Researcher: The target is a Knr4/Smi1-like domain-containing protein.

Target sequence: MFDFLKNCVVADESIKSDQTPIFYPLKSEEIEEAEDLLKMKFPKELKNFYKEIGYGFLEASSKFFFNRFMDPFSVVDFRLRQDIYEYNPNIDGVDDEESLVFFEVTELSFLTIKFKQANELGQCPIYSEDEKIADSLEEFLIKMGENPDYYI

Starting minibinder: SRERRRIERLALYYRYAVRTGNEEAQERTLKLLVETSGSPEEYAEAILRAMGNSSEEARERILERLRRLQEEAQ

The predicted pose of the binder on its target:
Amino acid sequence: MFDFLKNCVVADESIKSDQTPIFYPLKSEEIEEAEDLLKMKFPKELKNFYKEIGYGFLEASSKFFFNRFMDPFSVVDFRLRQDIYEYNPNIDGVDDEESLVFFEVTELSFLTIKFKQANELGQCPIYSEDEKIADSLEEFLIKMGENPDYYI
Amino acid sequence: SRERRRIERLALYYRYAVRTGNEEAQERTLKLLVETSGSPEEYAEAILRAMGNSSEEARERILERLRRLQEEAQ
């Protein structure tokens, strides 16, 4: 499903690299523990991405952008308002009943998966604030690979 | 590990706070770091790695600040 990103996966998180995109693999236990803490299952495509690729960073056009594909525990901490996310002024604008934050554009800007809006294939749309920017996670990643500013 | 990834995330947020000149965010991030179960040496290594700088002088300044914050947290 996400084979086009496998060349960007590195086995050792301690390897210093300026490469983007860059991804770090996850263990199944970490993904499952995060779902237990969330008390919900990850959306289908997100779980598949964690299993097949992992987490990491997409290409960014600005040094002020993270473009960080969040690891499962960061998703947990954001949803539970824990750790660094306790202090984020923009978190009150996120509708937790409909949305799961999975991607940090910057410290203050995030993307969501609308997990209540799955299609027949189990694909959920991706949003930047109130704007739908992709019909699926796969579409989002393909478009970001072509132009990291496509939705800005 | 979960804790290692948390430390690395905090180091990334610290780098951002430095790049944007946000001193309040710098302090907040370092305070969160010292509340984890890692060591000041581990925190300093994560910060230097995230910033792409490994000078011994920078390392010692970060270590001194982290140790001071850890003492204040007690």
């Amino acid at each position: 499903m996400f084979d086009f990103l496998k060349n960007c996966v590195v086995a050792d998180e301690s390897i210093k690299s300026d490469q983007t995109p860059i991804f770090y693999p996850l263990k199944s236990e970490e993904i499952e523990e995060a779902e237990d803490l969330l008390k919900m299952k990850f959306p289908k495509e997100l779980k598949n991405f964690y299993k097949e690729i992992g987490y990491g960073f997409l290409e960014a056009s600005s040094k002020f952008f993270f473009n960080r594909f969040m690891d499962p525990f960061s998703v947990v901490d954001f949803r539970l308002r824990q750790d660094i996310y306790e202090y984020n002024p923009n978190i009150d604008g996120v509708d937790d009943e409909e949305s799961l934050v999975f991607f940090e554009v910057t410290e203050l800007s995030f993307l969501t998966i609308k997990f209540k809006q799955a299609n027949e294939l189990g694909q959920c749309p991706i949003y930047s604030e109130d704007e739908k920017i992709a019909d699926s996670l796969e579409e989002f990643l393909i478009k970001m690979g072509e132009n990291p500013d496509y939705y800005i | 590990s979960r804790e290692r990834r948390r430390i690395e995330r905090l180091a990334l947020y610290y780098r951002y706070a430095v790049r944007t000149g946000n001193e309040e965010a710098q302090e907040r991030t370092l305070k969160l770091l010292v509340e984890t179960s890692g060591s000041p040496e581990e925190y300093a290594e994560a910060i230097l790695r995230a910033m792409g700088n490994s000078s011994e002088e920078a390392r010692e300044r970060i270590l001194e600040r982290l140790r001071r914050l850890q003492e204040e947290a007690q």

Modeller: The structures and binding effects described here, however plausible, are computed rather than measured.

Researcher: What does Y13K do in the binder's first helix?

Modeller: Computed binding goes down. Binder Tyr13 lies against target Phe66, Ile84, Glu104 and Glu107, hydrogen-bonding to Glu104. The mutant cannot be placed reliably, so lysine's contacts are unknown. The starting design remains the current lead.

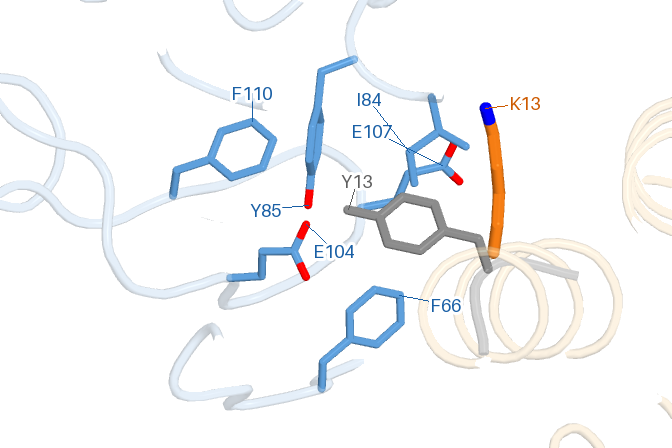
Y13K near target Phe66, Ile84 and Glu104, with the old side chain gray, the new one orange and target residues blue. In every panel, a dashed line is a polar contact in that particular model; the text goes by what most predictions agree on, which may be fewer bonds.

Researcher: What about R9Y with L12W, in the same helix?

Modeller: The pair is predicted to destabilize the complex. Binder Arg9 forms salt bridges with target Asp77 and Asp83, which neutral tyrosine cannot replace. Tryptophan keeps leucine's contact with target Phe57 and reaches further, but the binder shifts. Lost charge pairing or added bulk could be responsible.

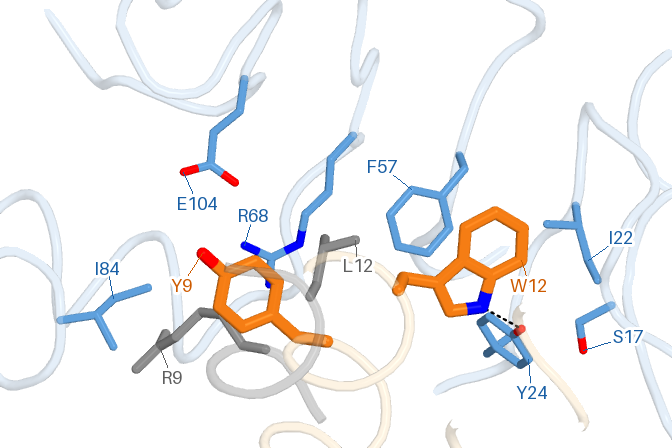
R9Y and L12W with target Tyr24, Phe57, Arg68 and Ile84.

Researcher: And R5Q, early in that helix?

Modeller: Computed binding goes up, making this the current lead. Arginine's salt bridges to target Glu13 and Glu30 give way to a hydrogen bond with Glu30, while glutamine keeps the contact with target Tyr55 and adds Asp71. The backbone of binder Ser1 also bonds to target Glu30. Fit may matter more than charge here.

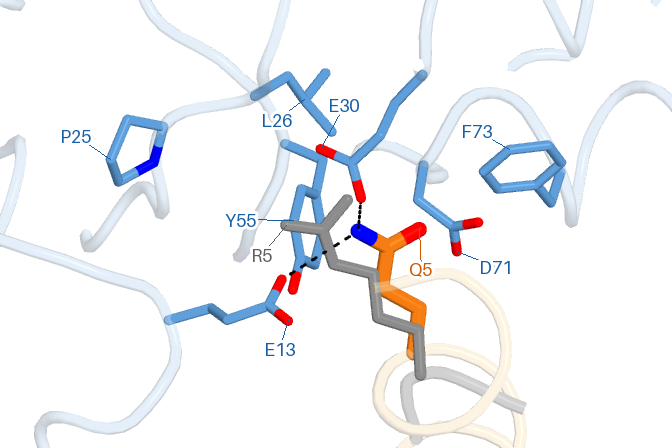
R5Q with target Glu13, Glu30, Tyr55 and Asp71.

Researcher: How do R4H, A11L and T29I fare together?

Modeller: This mutant is predicted to bind more tightly and becomes the current lead. Histidine preserves arginine's hydrogen bond to the target's Glu13 backbone, and binder position 11 makes no lasting contact either way. In the second helix, Ile29 rests against target Ile84, which threonine only grazes. That hydrophobic contact may help, though no substitution is isolated.

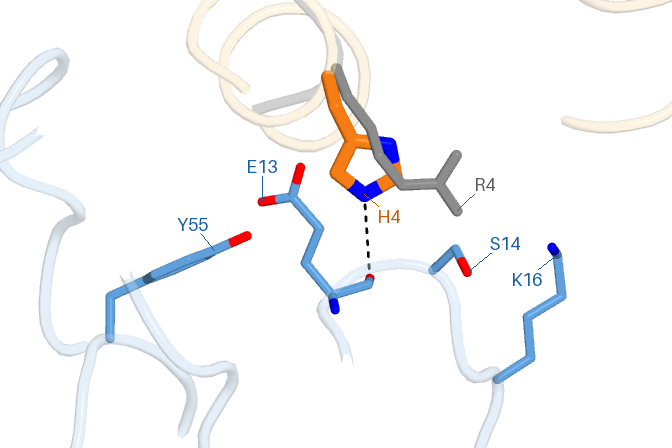
R4H beside target Glu13, Ser14 and Lys16.

Researcher: What happens with H4R, Q5S and Y16W?

Modeller: Computed binding drops. Binder Arg4 adds a hydrogen bond to target Tyr24, while serine trades glutamine's bonds to target Glu13 and Glu30 for Arg68 and Asp71. Tryptophan meets target Glu107 and Leu108 instead of Lys63, Phe64 and Phe66. Which exchange costs most is unclear.

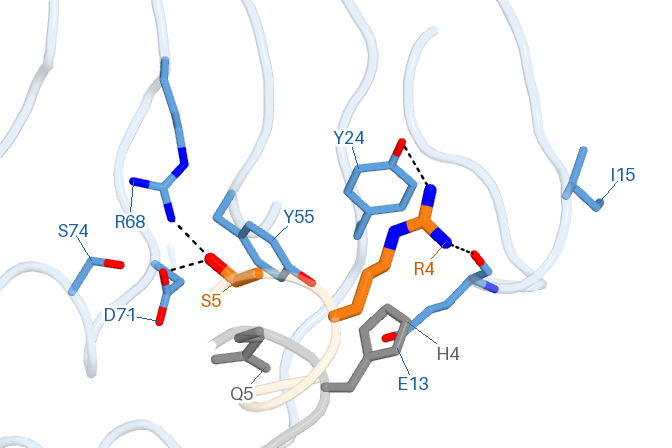
Q5S and H4R with target Glu13, Tyr24, Arg68 and Asp71.

Researcher: And E8Q with Y13H?

Modeller: Predicted binding is about unchanged, so neither is kept. Binder Gln8 only skims the target, where glutamate has no steady contact. Histidine retains tyrosine's contacts with target Phe66, Ile84 and Glu107 and its hydrogen bond to Glu104, suggesting that another polar ring can serve.

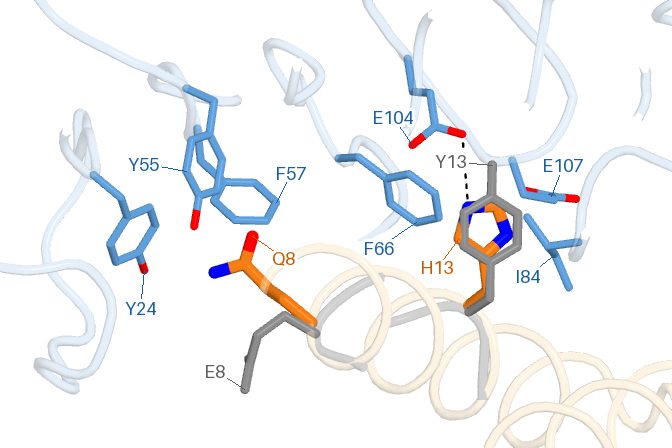
Y13H and E8Q with target Phe57, Phe66, Ile84 and Glu104.

Researcher: What about R9H with Y13F?

Modeller: Computed binding falls sharply. Binder His9 hydrogen-bonds to target Arg68, Ser74 and Tyr85 but lacks arginine's salt bridges. Phenylalanine preserves tyrosine's packing, yet has no hydroxyl for target Glu104. Either polar loss could matter.

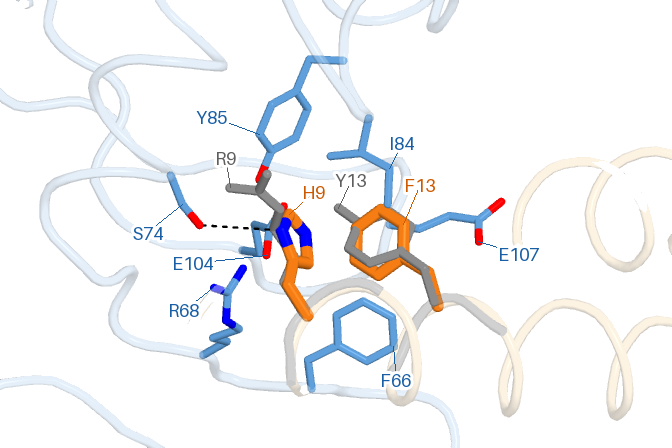
R9H and Y13F with target Arg68, Ser74, Tyr85 and Glu104.

Researcher: What does R6L do alone?

Modeller: It is predicted to destabilize the complex greatly. Arg6, in the binder's first helix, lies against target Asp83 and forms a salt bridge with it, whereas leucine hardly reaches it. That charge pair appears important.

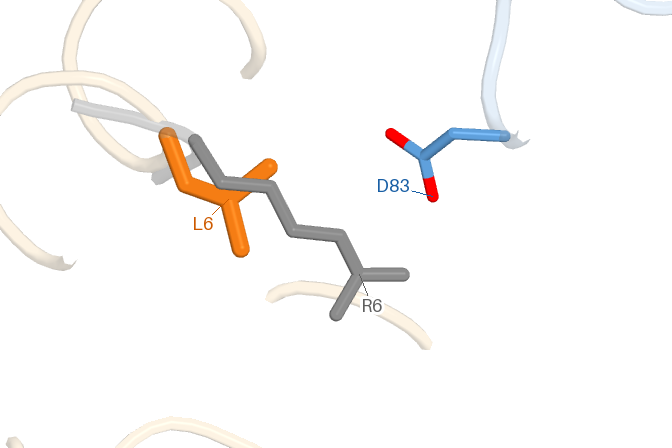
R6L beside target Asp83.

Researcher: And R2I, L32V and R49K, one in each helix?

Modeller: This mutant is predicted to bind much more weakly. Isoleucine keeps arginine's contact with target Phe73 but loses the salt bridge to Glu33. The shorter valine leaves target Ile84 and only brushes Asp83. Lysine eases a like-charge approach to target Lys16, apparently without compensating.

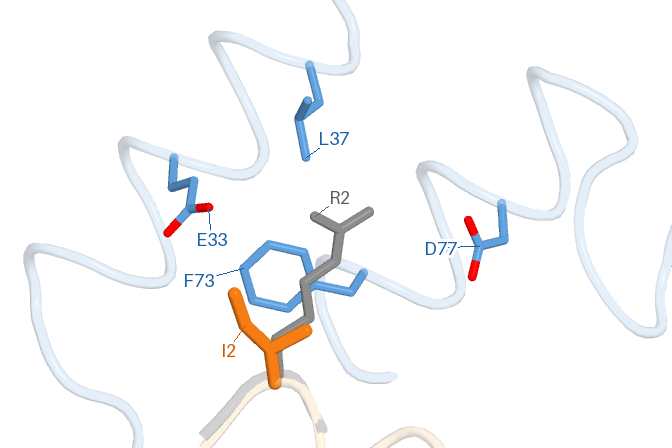
R2I with target Glu33, Leu37 and Phe73.

Researcher: How about Y13I with I29K?

Modeller: Computed binding goes down steeply. Binder Ile13 touches target Phe66 and Arg68, with no hydrogen bond to Glu104. Lysine exchanges packing against target Ile84 for contact with Phe66 and a salt bridge to Glu107. The binder shifts and loses hydrogen bonds near its N-terminus, so the new charge pair seems insufficient.

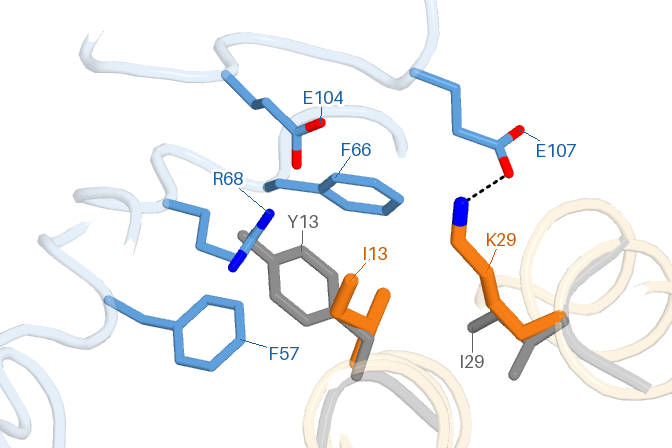
Y13I and I29K near target Phe66, Arg68 and Glu107, with the old binder laid onto the new pose.

Researcher: What does H4Y change?

Modeller: Predicted binding stays about level. Tyrosine swaps histidine's hydrogen bond to the target's Glu13 backbone for one to Lys16, and touches Glu13 and Ser14. The current lead keeps histidine.

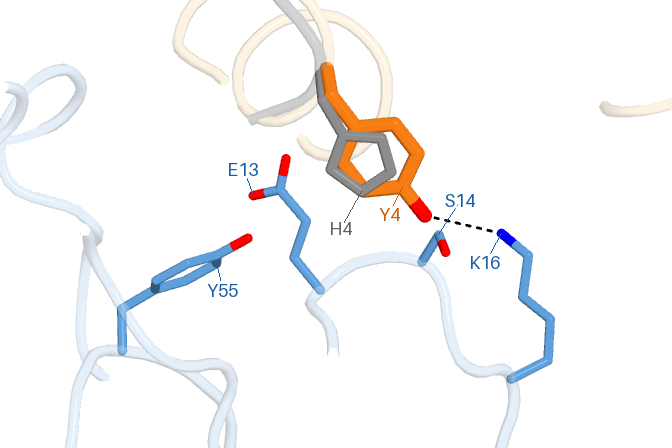
H4Y with target Glu13, Ser14 and Lys16.

Researcher: And Q5M?

Modeller: The complex is predicted to be about as stable, so glutamine stays. Methionine gives up the hydrogen bonds to target Glu13 and Glu30 but extends the packing to Leu26 and Phe73. Nonpolar contact plausibly offsets the loss.

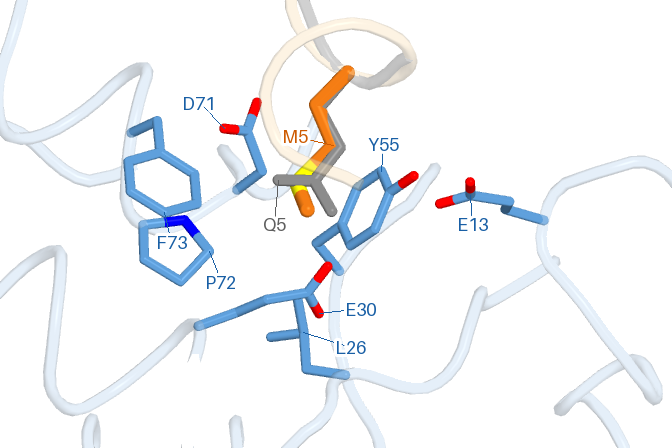
Q5M with target Leu26, Glu30, Tyr55 and Phe73.

Researcher: What about H4F?

Modeller: Computed binding hardly moves, and the current lead stands. Phenylalanine rests on target Glu13 and Ser14 without histidine's hydrogen bond, suggesting that bond is dispensable.

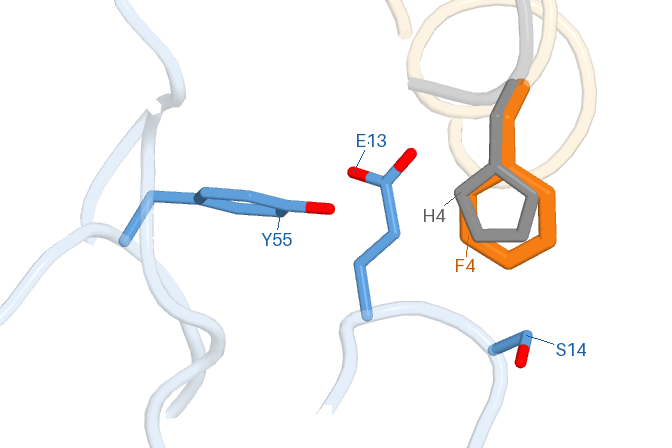
H4F beside target Glu13 and Ser14.

Researcher: How do Y13N, I29L and L32N fare?

Modeller: They are predicted to destabilize the complex severely. Of tyrosine's target partners, binder Asn13 keeps only Ile84. Binder Leu29 scarcely reaches that residue, and Asn32 loses hold of target Asp83 and Ile84. Thinner packing from both helices probably contributes, as may the missing bond to target Glu104.

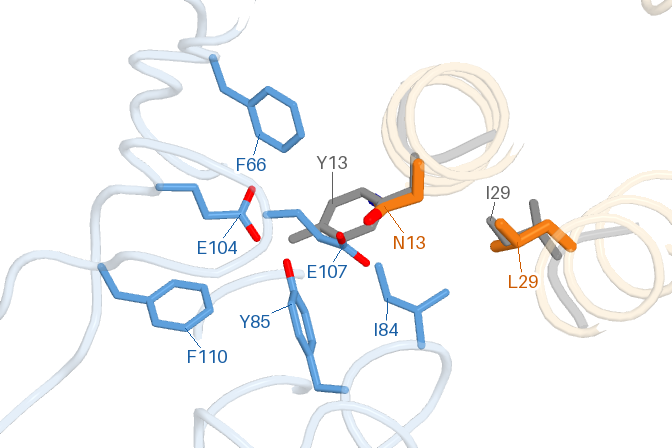
Y13N and I29L with target Phe66, Ile84 and Glu104.

Researcher: And H4Y with R6P?

Modeller: Much weaker binding is predicted, with no dependable placement to show new contacts. Since H4Y alone is neutral, proline is the likely cause: it cannot form arginine's salt bridge to target Asp83 and tends to disrupt helices.

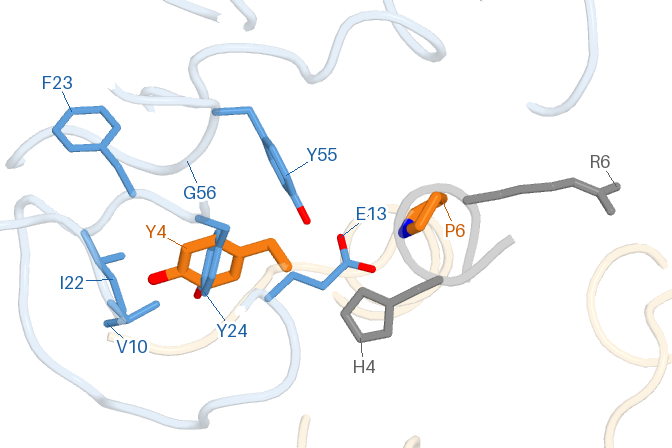
H4Y and R6P laid onto the earlier design's pose, with target Glu13, Tyr24 and Tyr55.

Researcher: What happens with L12K and L32H?

Modeller: Computed binding plunges, and the mutant's position is uncertain. In the current lead, Leu12 contacts target Phe57 and Phe66, while binder Leu32 meets target Asp83 and Ile84. Charged lysine probably suits the aromatic patch poorly, but histidine may share the blame.

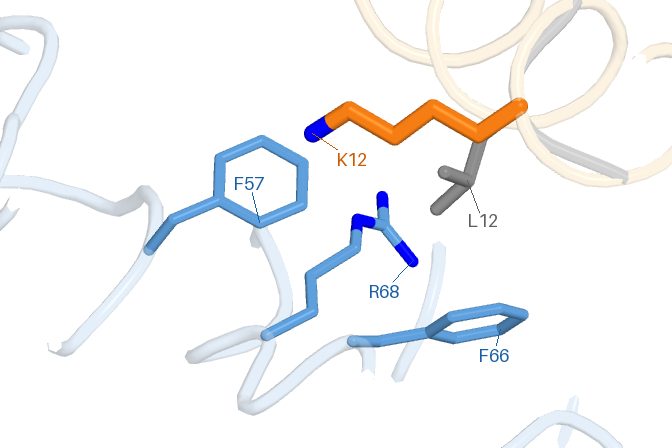
L12K laid onto the earlier design's pose, with target Phe57, Phe66 and Arg68.

Researcher: And L32F?

Modeller: Predicted binding is essentially the same, so leucine stays. Phenylalanine keeps target Asp83 and Ile84 and adds Tyr87, while binder Ile29 loses its contact with target Ile84. The two effects may cancel.

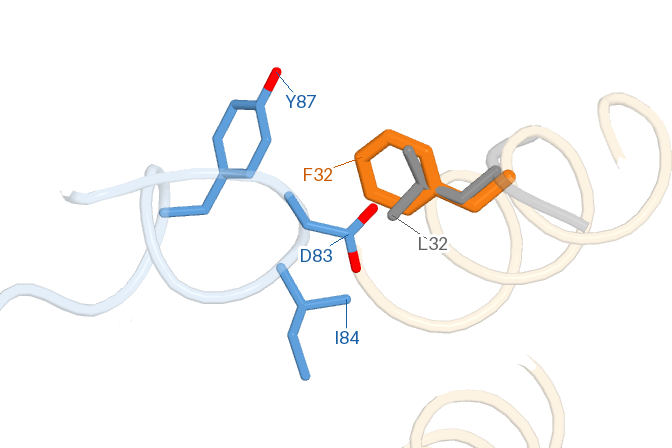
L32F with target Asp83, Ile84 and Tyr87.

Researcher: What about Y14F with Y16A, in the first helix?

Modeller: The pair is predicted to stabilize the complex, and this mutant becomes the current lead. Binder position 14 has no persistent target contact before or after. Alanine gives up tyrosine's contact with target Phe64 and its bond to the Lys63 backbone, sitting against Phe66 and Glu107. These contacts do not explain the gain, and neither substitution is isolated.

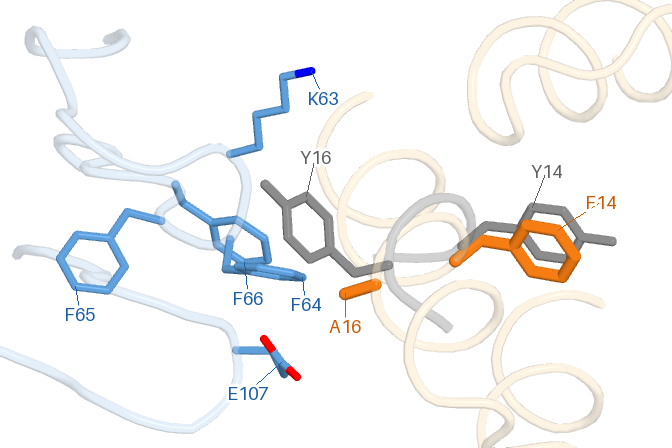
Y16A and Y14F with target Lys63, Phe64, Phe66 and Glu107.

Researcher: Which design is best overall?

Modeller: The one carrying R4H, R5Q, A11L, Y14F, Y16A and T29I, which is predicted to bind far more tightly than the start, with a confidently modelled interface.

Final sequence: SREHQRIERLLLYFRAAVRTGNEEAQERILKLLVETSGSPEEYAEAILRAMGNSSEEARERILERLRRLQEEAQ

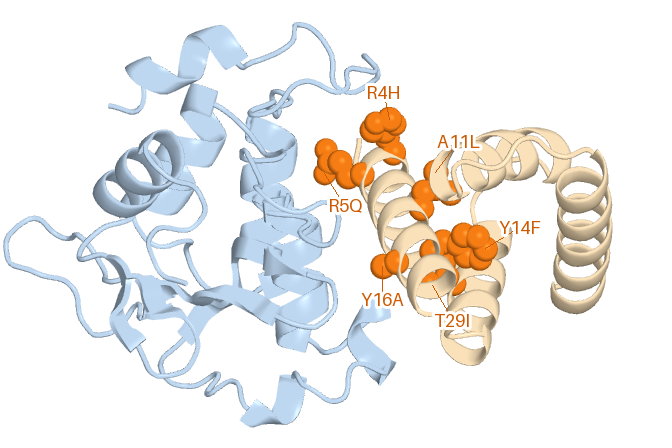
The final complex, with the target pale blue, the binder pale orange and side chains that differ from the start as orange spheres.

Researcher: What does this target want from a binder?

Modeller: The predictions favor a first helix whose arginines meet the target's acidic residues: binder Arg2 with target Glu33, Arg6 with Asp83, and Arg9 with Asp77 and Asp83. Only Arg6 is supported by a lone substitution. At binder position 13, they favor a hydrogen-bonding ring, tyrosine or histidine, facing target Glu104.

Hydrophobic side chains appear to suit binder position 12, with leucine against target Phe57 and Phe66, and positions 29 and 32 around target Ile84, with isoleucine at 29 and leucine or phenylalanine at 32. Binder position 5 favors glutamine or methionine over arginine, position 4 accepts several rings, and position 16 can be small, at least alongside Y14F.

The predictions argue against removing the salt-bridging arginines at binder positions 2, 6 and 9, putting proline at 6, losing the polar ring at 13, or placing charged or polar side chains at 12, 29 and 32, though much of that evidence comes from combined substitutions.